# Design review: a nanobody against a bacterial CSD domain-containing protein

Target, a bacterial CSD domain-containing protein: MKGTVELFNEAKGFGFIKPDEGEKHLIVQRGNIIAPSHSLIEGQRVEFEIIQGEKGLEAVKVNIL

Starting nanobody, numbered sequentially along the chain: DVQLVESGGGLVNPGGSLRLSCAASGRTSIIYYMGWFRQAPGKEREFVVAIGRDGSTQDAVSLEGRFTISRDNAKNTVYLQINSLRPEDTAVYYCASNLGSDPSYAVLIEYYVYWGQGTLVTVSS

The two are predicted to dock like this:
């Protein structure tokens, strides 16, 4: 699935991704970002998978495109 | 790029009621949950209640339904109705916003990204 990074809070290590399909933002944790920096920048295009985590739905295996 | 401004705090007698408001401005279209938190003197800030874009609500179980959130979409404003006020409800009440739509994250303070300055509610005898 593809989407766009809406916001990434560097200090807290999480962000939000807006999927290309659907209207609901997904949480992404730093540990689920594959990129070497383990960080995202607002506006970046990403590819990811959705899982049902312990607390709710999350984006995982997040790759910068 | 989202601003939140709380109002409506004040001094009230035990058993009374109070209505707080939170006006949002800026890029409000990215917000999914608007929530209320509170911080009593000497305590950690804690979740009270939240309302999603779809109108669904998430409440802290320990508050026994005395706190009701509502929203006026035309004004980008949420309200917190506090009934049957008790001295332990004395706190600074904060409005906050969350971009994520999953209700499990709506109750978790760490995922709220925009915050107001707070409004003080004092319950006296």
């Amino acid at each position: 699935m593809k989407g766009t990074v809406e916001l990434f809070n560097e200090a807290k290590g999480f962000g939000f991704i807006k999927p290309d399909e659907g209207e609901k933002h997904l949480i992404v944790q730093r540990g689920n970002i594959i990129a070497p920096s383990h960080s995202l920048i607002e506006g970046q295009r990403v590819e990811f998978e959705i899982i049902q985590g312990e607390k709710g739905l999350e984006a995982v295996k997040v790759n910068i495109l | 790029d989202v601003q939140l401004v709380e109002s409506g705090g004040g001094l009230v007698n035990p058993g009374g009621s109070l209505r707080l408001s939170c006006a949002a401005s800026g890029r409000t279209s990215i917000i999914y949950y608007m929530g209320w938190f509170r911080q009593a003197p000497g305590k950690e800030r804690e979740f009270v209640v939240a309302i999603g874009r779809d109108g669904s609500t998430q409440d802290a179980v320990s508050l026994e339904g005395r706190f009701t959130i509502s929203r006026d979409n035309a004004k980008n404003t949420v309200y917190l109705q506090i009934n049957s006020l008790r001295p332990e409800d004395t706190a600074v009440y904060y409005c906050a916003s969350n971009l994520g739509s999953d209700p499990s994250y709506a109750v978790l303070i760490e995922y709220y990204v925009y915050w107001g300055q707070g409004t003080l509610v004092t319950v006296s005898s």

Every structure and effect described here is computed, and none comes from a measurement.

## CDR3 around target Phe14 and Phe16

The first design carries Tyr111→His. Basically, this replacement pushes predicted binding downward. The binder's tyrosine lies against target Phe14 and Ile27 and hydrogen-bonds to target Gln29. A shorter, more polar histidine may be unable to do both jobs, but its placement is too uncertain to tell. The starting nanobody remains the baseline, the best design so far.

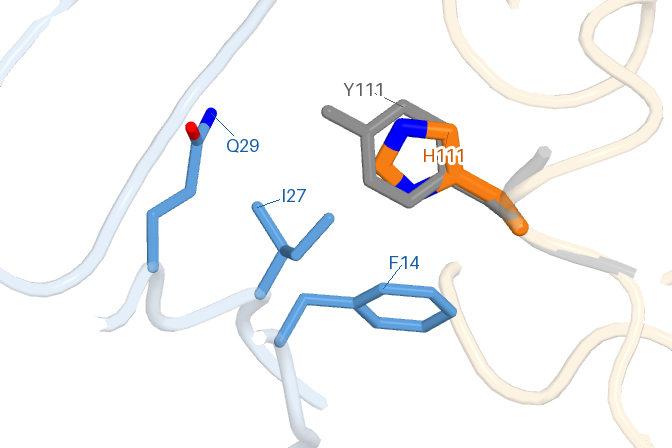
Tyr111→His near target Phe14, Ile27 and Gln29, with the old side chain gray, the new one orange and target residues blue. Each close-up shows one of several predicted models, with close polar atoms joined by dashes; the discussion ignores those that don't recur across predictions.

If the binder is edited by Gly100→Trp, it is expected to bind the target less strongly. The glycine only grazes target Phe16 and His25, and the tryptophan design yields no reliable model of the complex. There may be too little room for so large a ring, and the glycine stays.

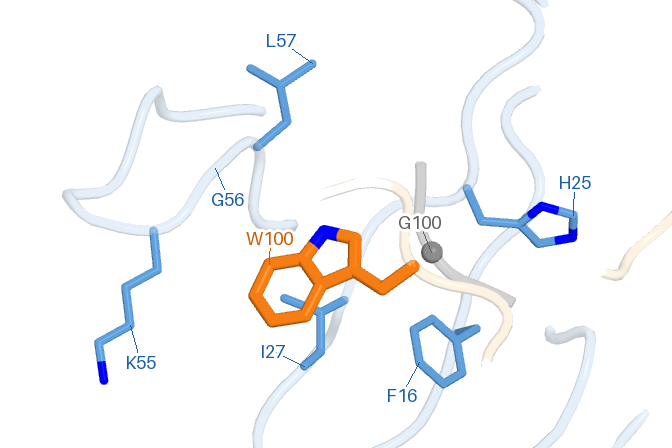
Gly100→Trp with target Phe16, His25, Ile27 and Lys55 to Leu57.

In silico, Ser104→Tyr/Val113→Tyr should lower affinity for the target. In the baseline, binder Ser104 touches target Lys55 and hydrogen-bonds to its backbone, while binder Val113 rests on target Phe14. Neither tyrosine can be placed with confidence. Added bulk is a plausible cause, though neither position can be singled out, and the pair is dropped.

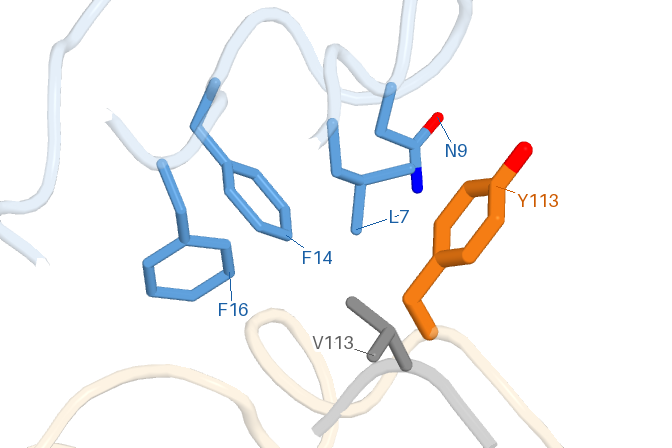
Val113→Tyr near target Leu7, Asn9, Phe14 and Phe16.

## CDR3 along target Lys24 and Lys55

Ser101→Trp pushes predicted binding sharply upward. The serine touches only target Lys24, whereas the tryptophan reaches target Leu57 as well. Its broad ring probably covers nonpolar surface, including the lysine's hydrocarbon stem, that serine leaves exposed. Binder Tyr105 also trades its hydrogen bond to target Glu58 for bonds to the backbone of target Gly56 and Leu57. This design becomes the baseline.

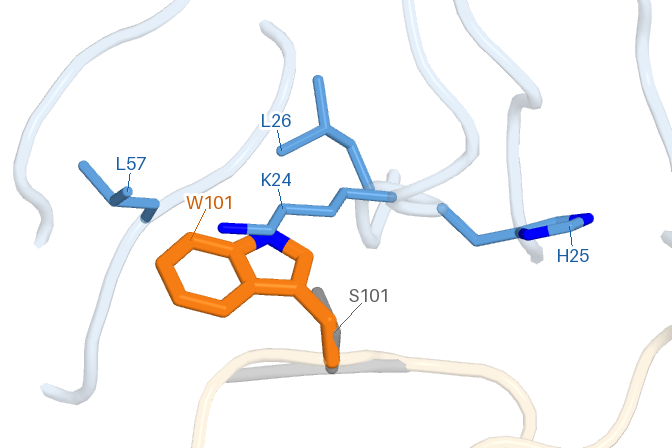
Ser101→Trp with target Lys24, His25, Leu26 and Leu57.

If the binder is next edited by Ser104→Gly, it is predicted to bind more strongly. The serine's hydrogen bond to the backbone of target Lys55 disappears, so the benefit probably comes from how the loop settles. Binder Asp102 meets target Gly56, and binder Trp101 exchanges target Leu57 for Glu23. Binder Tyr105 gives up its bonds to the backbone and returns to target Glu58. The glycine is carried forward.

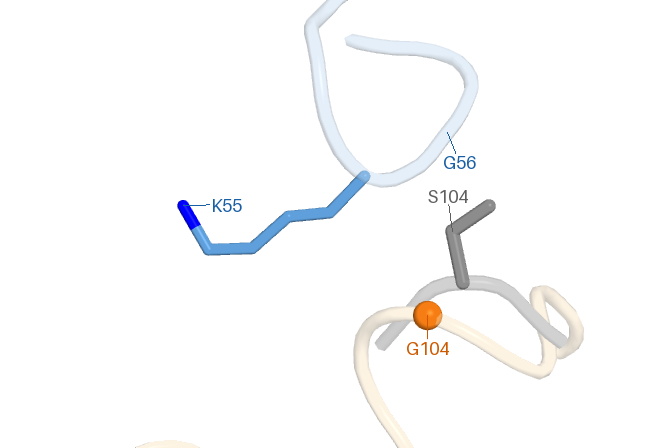
Ser104→Gly beside target Lys55 and Gly56.

In silico, Leu108→Asp/Glu110→Trp should raise affinity for the target. At binder position 108, a nonpolar contact with target Lys55 becomes a salt bridge. Binder Glu110 only brushes target Phe14 in the baseline, while tryptophan lies against both Phe14 and Lys12 and hydrogen-bonds to that lysine through its own backbone. Charge pairing and aromatic packing could each contribute, and this design cannot separate them. Both replacements join the baseline.

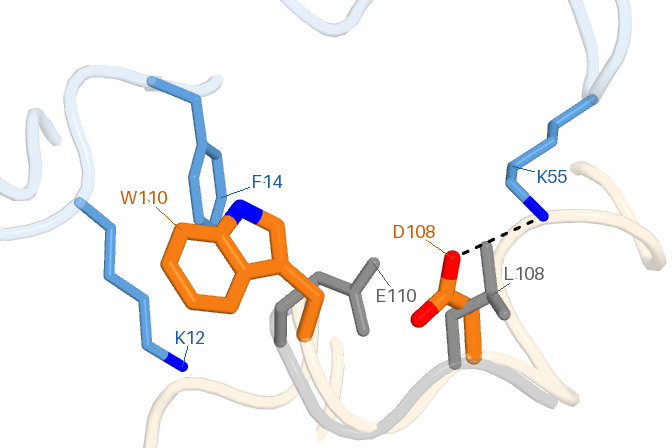
Leu108→Asp/Glu110→Trp with target Lys12, Phe14 and Lys55.

Basically, Tyr105→His pushes computed binding downward. Histidine keeps the tyrosine's contacts with target Ile27, Lys55 and Gly56, but loses the hydrogen bond to target Glu58. Binder positions 104 and 105 gain backbone-to-backbone bonds with target Lys55, while binder Leu99 loses its backbone bond to target His25. The reach of the tyrosine's hydroxyl seems to matter, and Tyr105 stays.

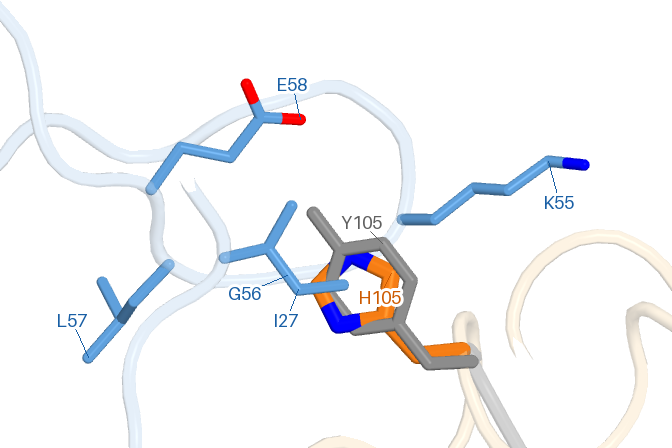
Tyr105→His with target Ile27 and Lys55 to Glu58.

With Gly104→Ala, the binder is expected to hold the target less strongly. Alanine makes fuller contact with target Lys55, but its neighbors pay for it. Binder Asp102 loses its hydrogen bond to the backbone of target Leu57, and binder Tyr105 loses target Gly56 and Glu58. As with serine, even a small side chain here appears to shift the loop unfavorably. The glycine is retained.

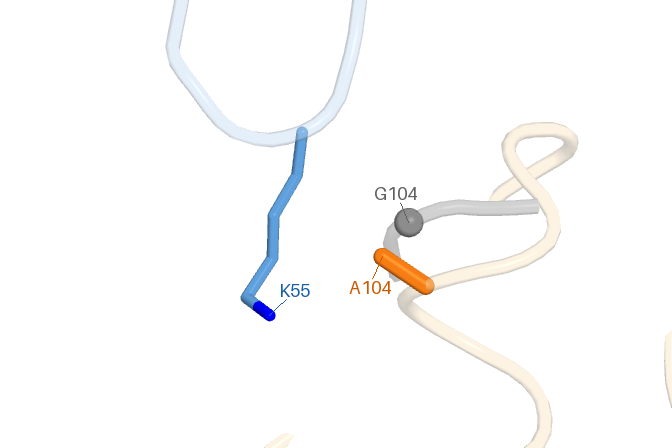
Gly104→Ala beside target Lys55.

## The target's hydrophobic strand residues

In silico, Tyr111→Lys should lower affinity substantially. Lysine still touches target Phe14 and Ile27, but the tyrosine's hydrogen bond to target Gln29 and contact with target Lys55 are gone. Binder Trp110 also leaves target Phe14, and binder Leu99 loses its backbone bond to target His25. A flexible, charged chain is probably a poor stand-in for a flat ring on this nonpolar patch. The baseline is unchanged.

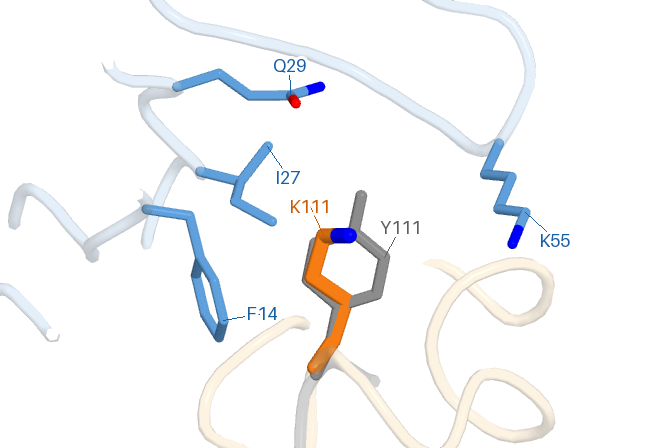
Tyr111→Lys with target Phe14, Ile27, Gln29 and Lys55.

Gly100→Ala moves predicted binding upward. Like glycine, alanine only skims target Phe16, but it also edges toward target Ile27, and binder Val113 gains contact with target Phe16. These small changes explain the result only in part. A methyl group may fill a small gap or steady the loop where tryptophan is too large. Ala100 enters the baseline.

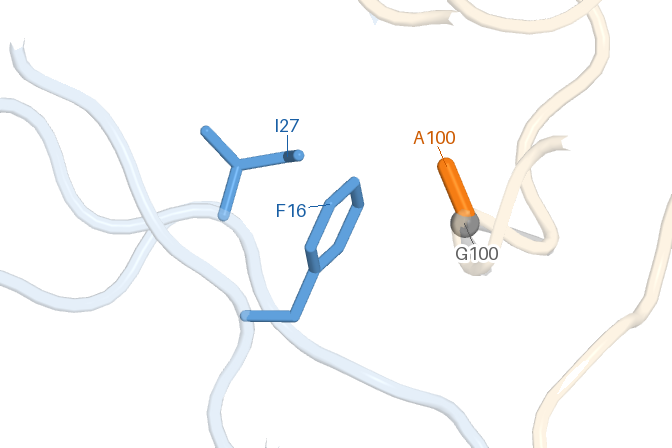
Gly100→Ala near target Phe16 and Ile27.

If the binder is edited by Leu99→Phe, it is predicted to bind less strongly. Leucine nestles against target Glu6, Phe16 and His25. Phenylalanine keeps Phe16 and the backbone hydrogen bond to His25, but otherwise turns to target Leu7. Binder Ile30 loses target Glu6, and binder Val113 loses target Phe16. The rigid ring seems to disturb neighboring packing, and the leucine stays.

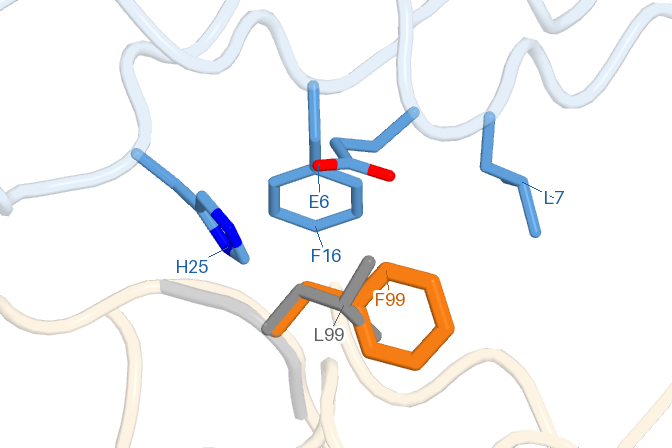
Leu99→Phe with target Glu6, Leu7, Phe16 and His25.

## The target segment from Glu54 to Glu58

In silico, Tyr105→Val should lower affinity for the target. Valine still meets target Ile27 and Lys55, but misses Gly56 and cannot hydrogen-bond to Glu58. Binder Asp102 loses its salt bridge with target Lys24 and its bond to the backbone of target Leu57, while binder Trp101 loses target His25. Like histidine, valine probably lacks the reach needed here, and it is not kept.

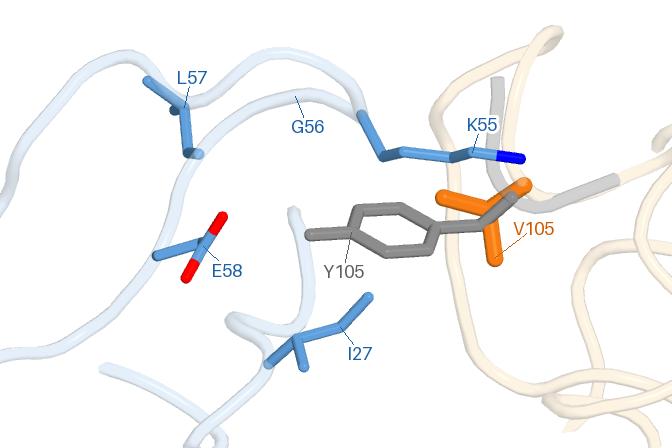
Tyr105→Val with target Ile27 and Lys55 to Glu58.

Basically, Gly104→Leu/Tyr105→Asn pushes predicted binding steeply downward. Leucine makes only glancing contact with target Glu54 and Lys55. Asparagine touches target Lys55 and hydrogen-bonds to its backbone, but gives up target Ile27, Gly56 and Glu58. Both positions have already proved sensitive in the models, so either replacement, or both, could be responsible. Neither is carried forward.

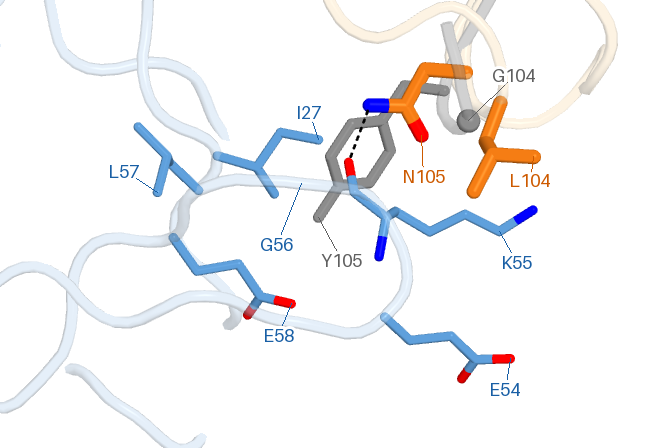
Gly104→Leu/Tyr105→Asn with target Ile27 and Glu54 to Glu58.

If the binder is edited by Asp108→Arg, it is expected to bind less strongly. Arginine touches target Lys55, but puts a positive charge beside the lysine where aspartate forms a salt bridge. Although other contacts shift too, the reversal suggests that this position prefers a negative charge. It does not reveal how much aspartate contributes to the earlier paired gain. Asp108 stays.

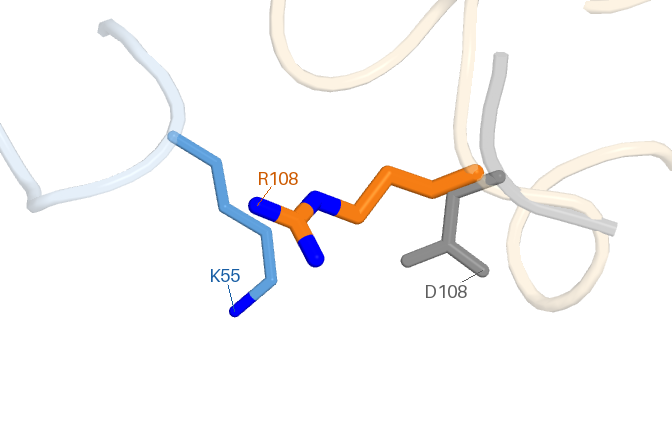
Asp108→Arg beside target Lys55.

## CDR1 and target Glu6

In silico, Ile30→Arg should leave affinity about where it is. Isoleucine rests against target Glu6, whereas arginine forms salt bridges with target Glu6 and Glu42 and hydrogen-bonds to the Glu6 backbone. Binder Leu99 gains target Leu7, and binder Val113 loses target Phe16. The cost of taking charged groups out of water may offset the new pairings. The baseline keeps isoleucine.

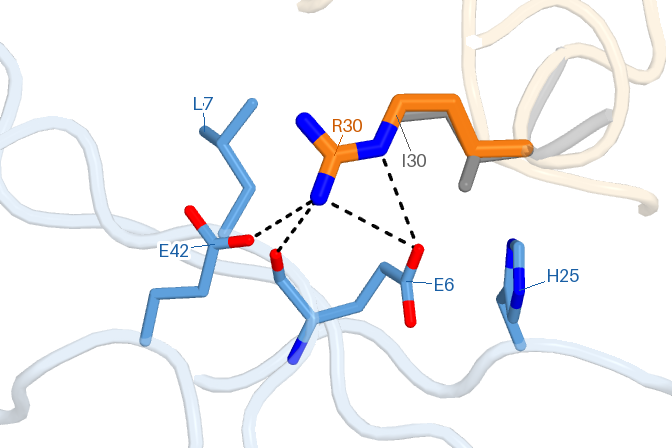
Ile30→Arg with target Glu6, Leu7, His25 and Glu42.

## CDR3 at target Lys55 and Gln29

Gly104→Ser/Tyr111→Arg pushes computed binding downward. Serine restores the hydrogen bond to the backbone of target Lys55. Arginine keeps contact with target Phe14 and Ile27 but, like lysine, lacks the bond to target Gln29. Binder Arg53 gains a salt bridge with target Glu23, while binder Leu99 loses target His25. Earlier designs give reason to suspect both replacements, and the baseline stands.

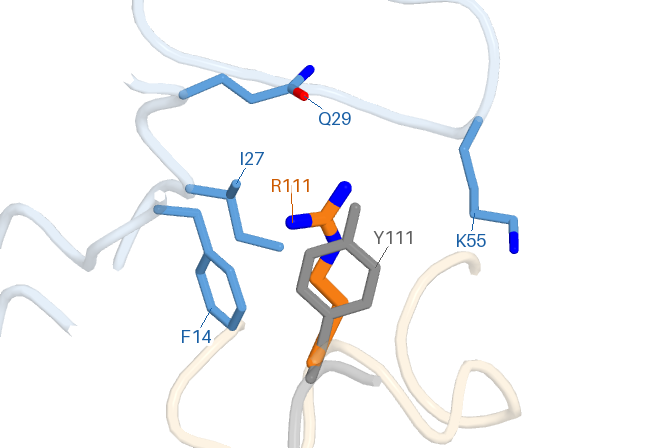
Tyr111→Arg with target Phe14, Ile27, Gln29 and Lys55.

## The best design and what the target favors

The best design carries Gly100→Ala/Ser101→Trp/Ser104→Gly/Leu108→Asp/Glu110→Trp. It is predicted to bind far better than the starting nanobody, with a confidently modelled interface.

Its sequence: DVQLVESGGGLVNPGGSLRLSCAASGRTSIIYYMGWFRQAPGKEREFVVAIGRDGSTQDAVSLEGRFTISRDNAKNTVYLQINSLRPEDTAVYYCASNLAWDPGYAVDIWYYVYWGQGTLVTVSS

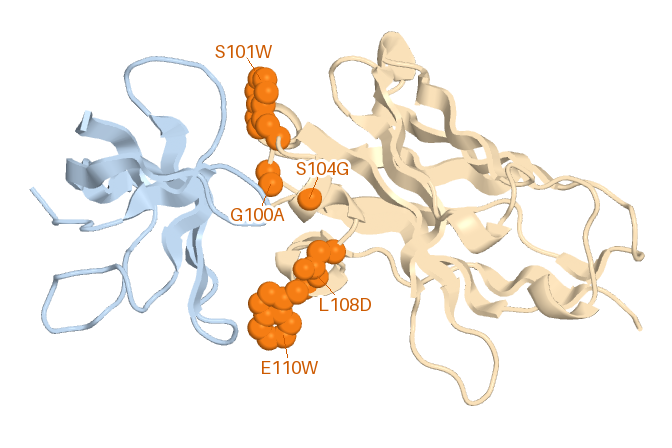
The whole final complex, with the target pale blue, the binder pale orange and side chains that differ from the start shown as orange spheres.

The predictions favor an interface carried mainly by CDR3, with nonpolar side chains covering target Leu7, Phe14, Phe16 and Ile27. Binder Leu99 and Val113 lie over target Phe16, and binder Tyr114 meets target Leu7. Tyrosine is preferred at binder positions 105 and 111, probably because each combines a ring against target Ile27 with a hydrogen bond, to target Glu58 and Gln29 respectively. Every design that replaces either tyrosine has lower predicted affinity.

Around that patch, the models favor tryptophan at binder position 101, against target Glu23, Lys24 and His25, which gives the largest predicted gain from any one replacement. Binder Asp102 and Asp108 answer the charges of target Lys24 and Lys55. Binder Trp110 covers target Lys12 and Phe14, although its benefit is seen only together with Asp108. Small residues suit the other two edited sites, with alanine at binder position 100 and glycine at 104.

The predictions argue against large rings at binder positions 99 and 100, any of the side chains tried at 104, and positive charge at 108 or 111. They also caution against judging a replacement by its new polar bonds alone: the salt bridges from binder position 30 bring no clear gain, while giving up the hydrogen bond at 104 improves predicted binding.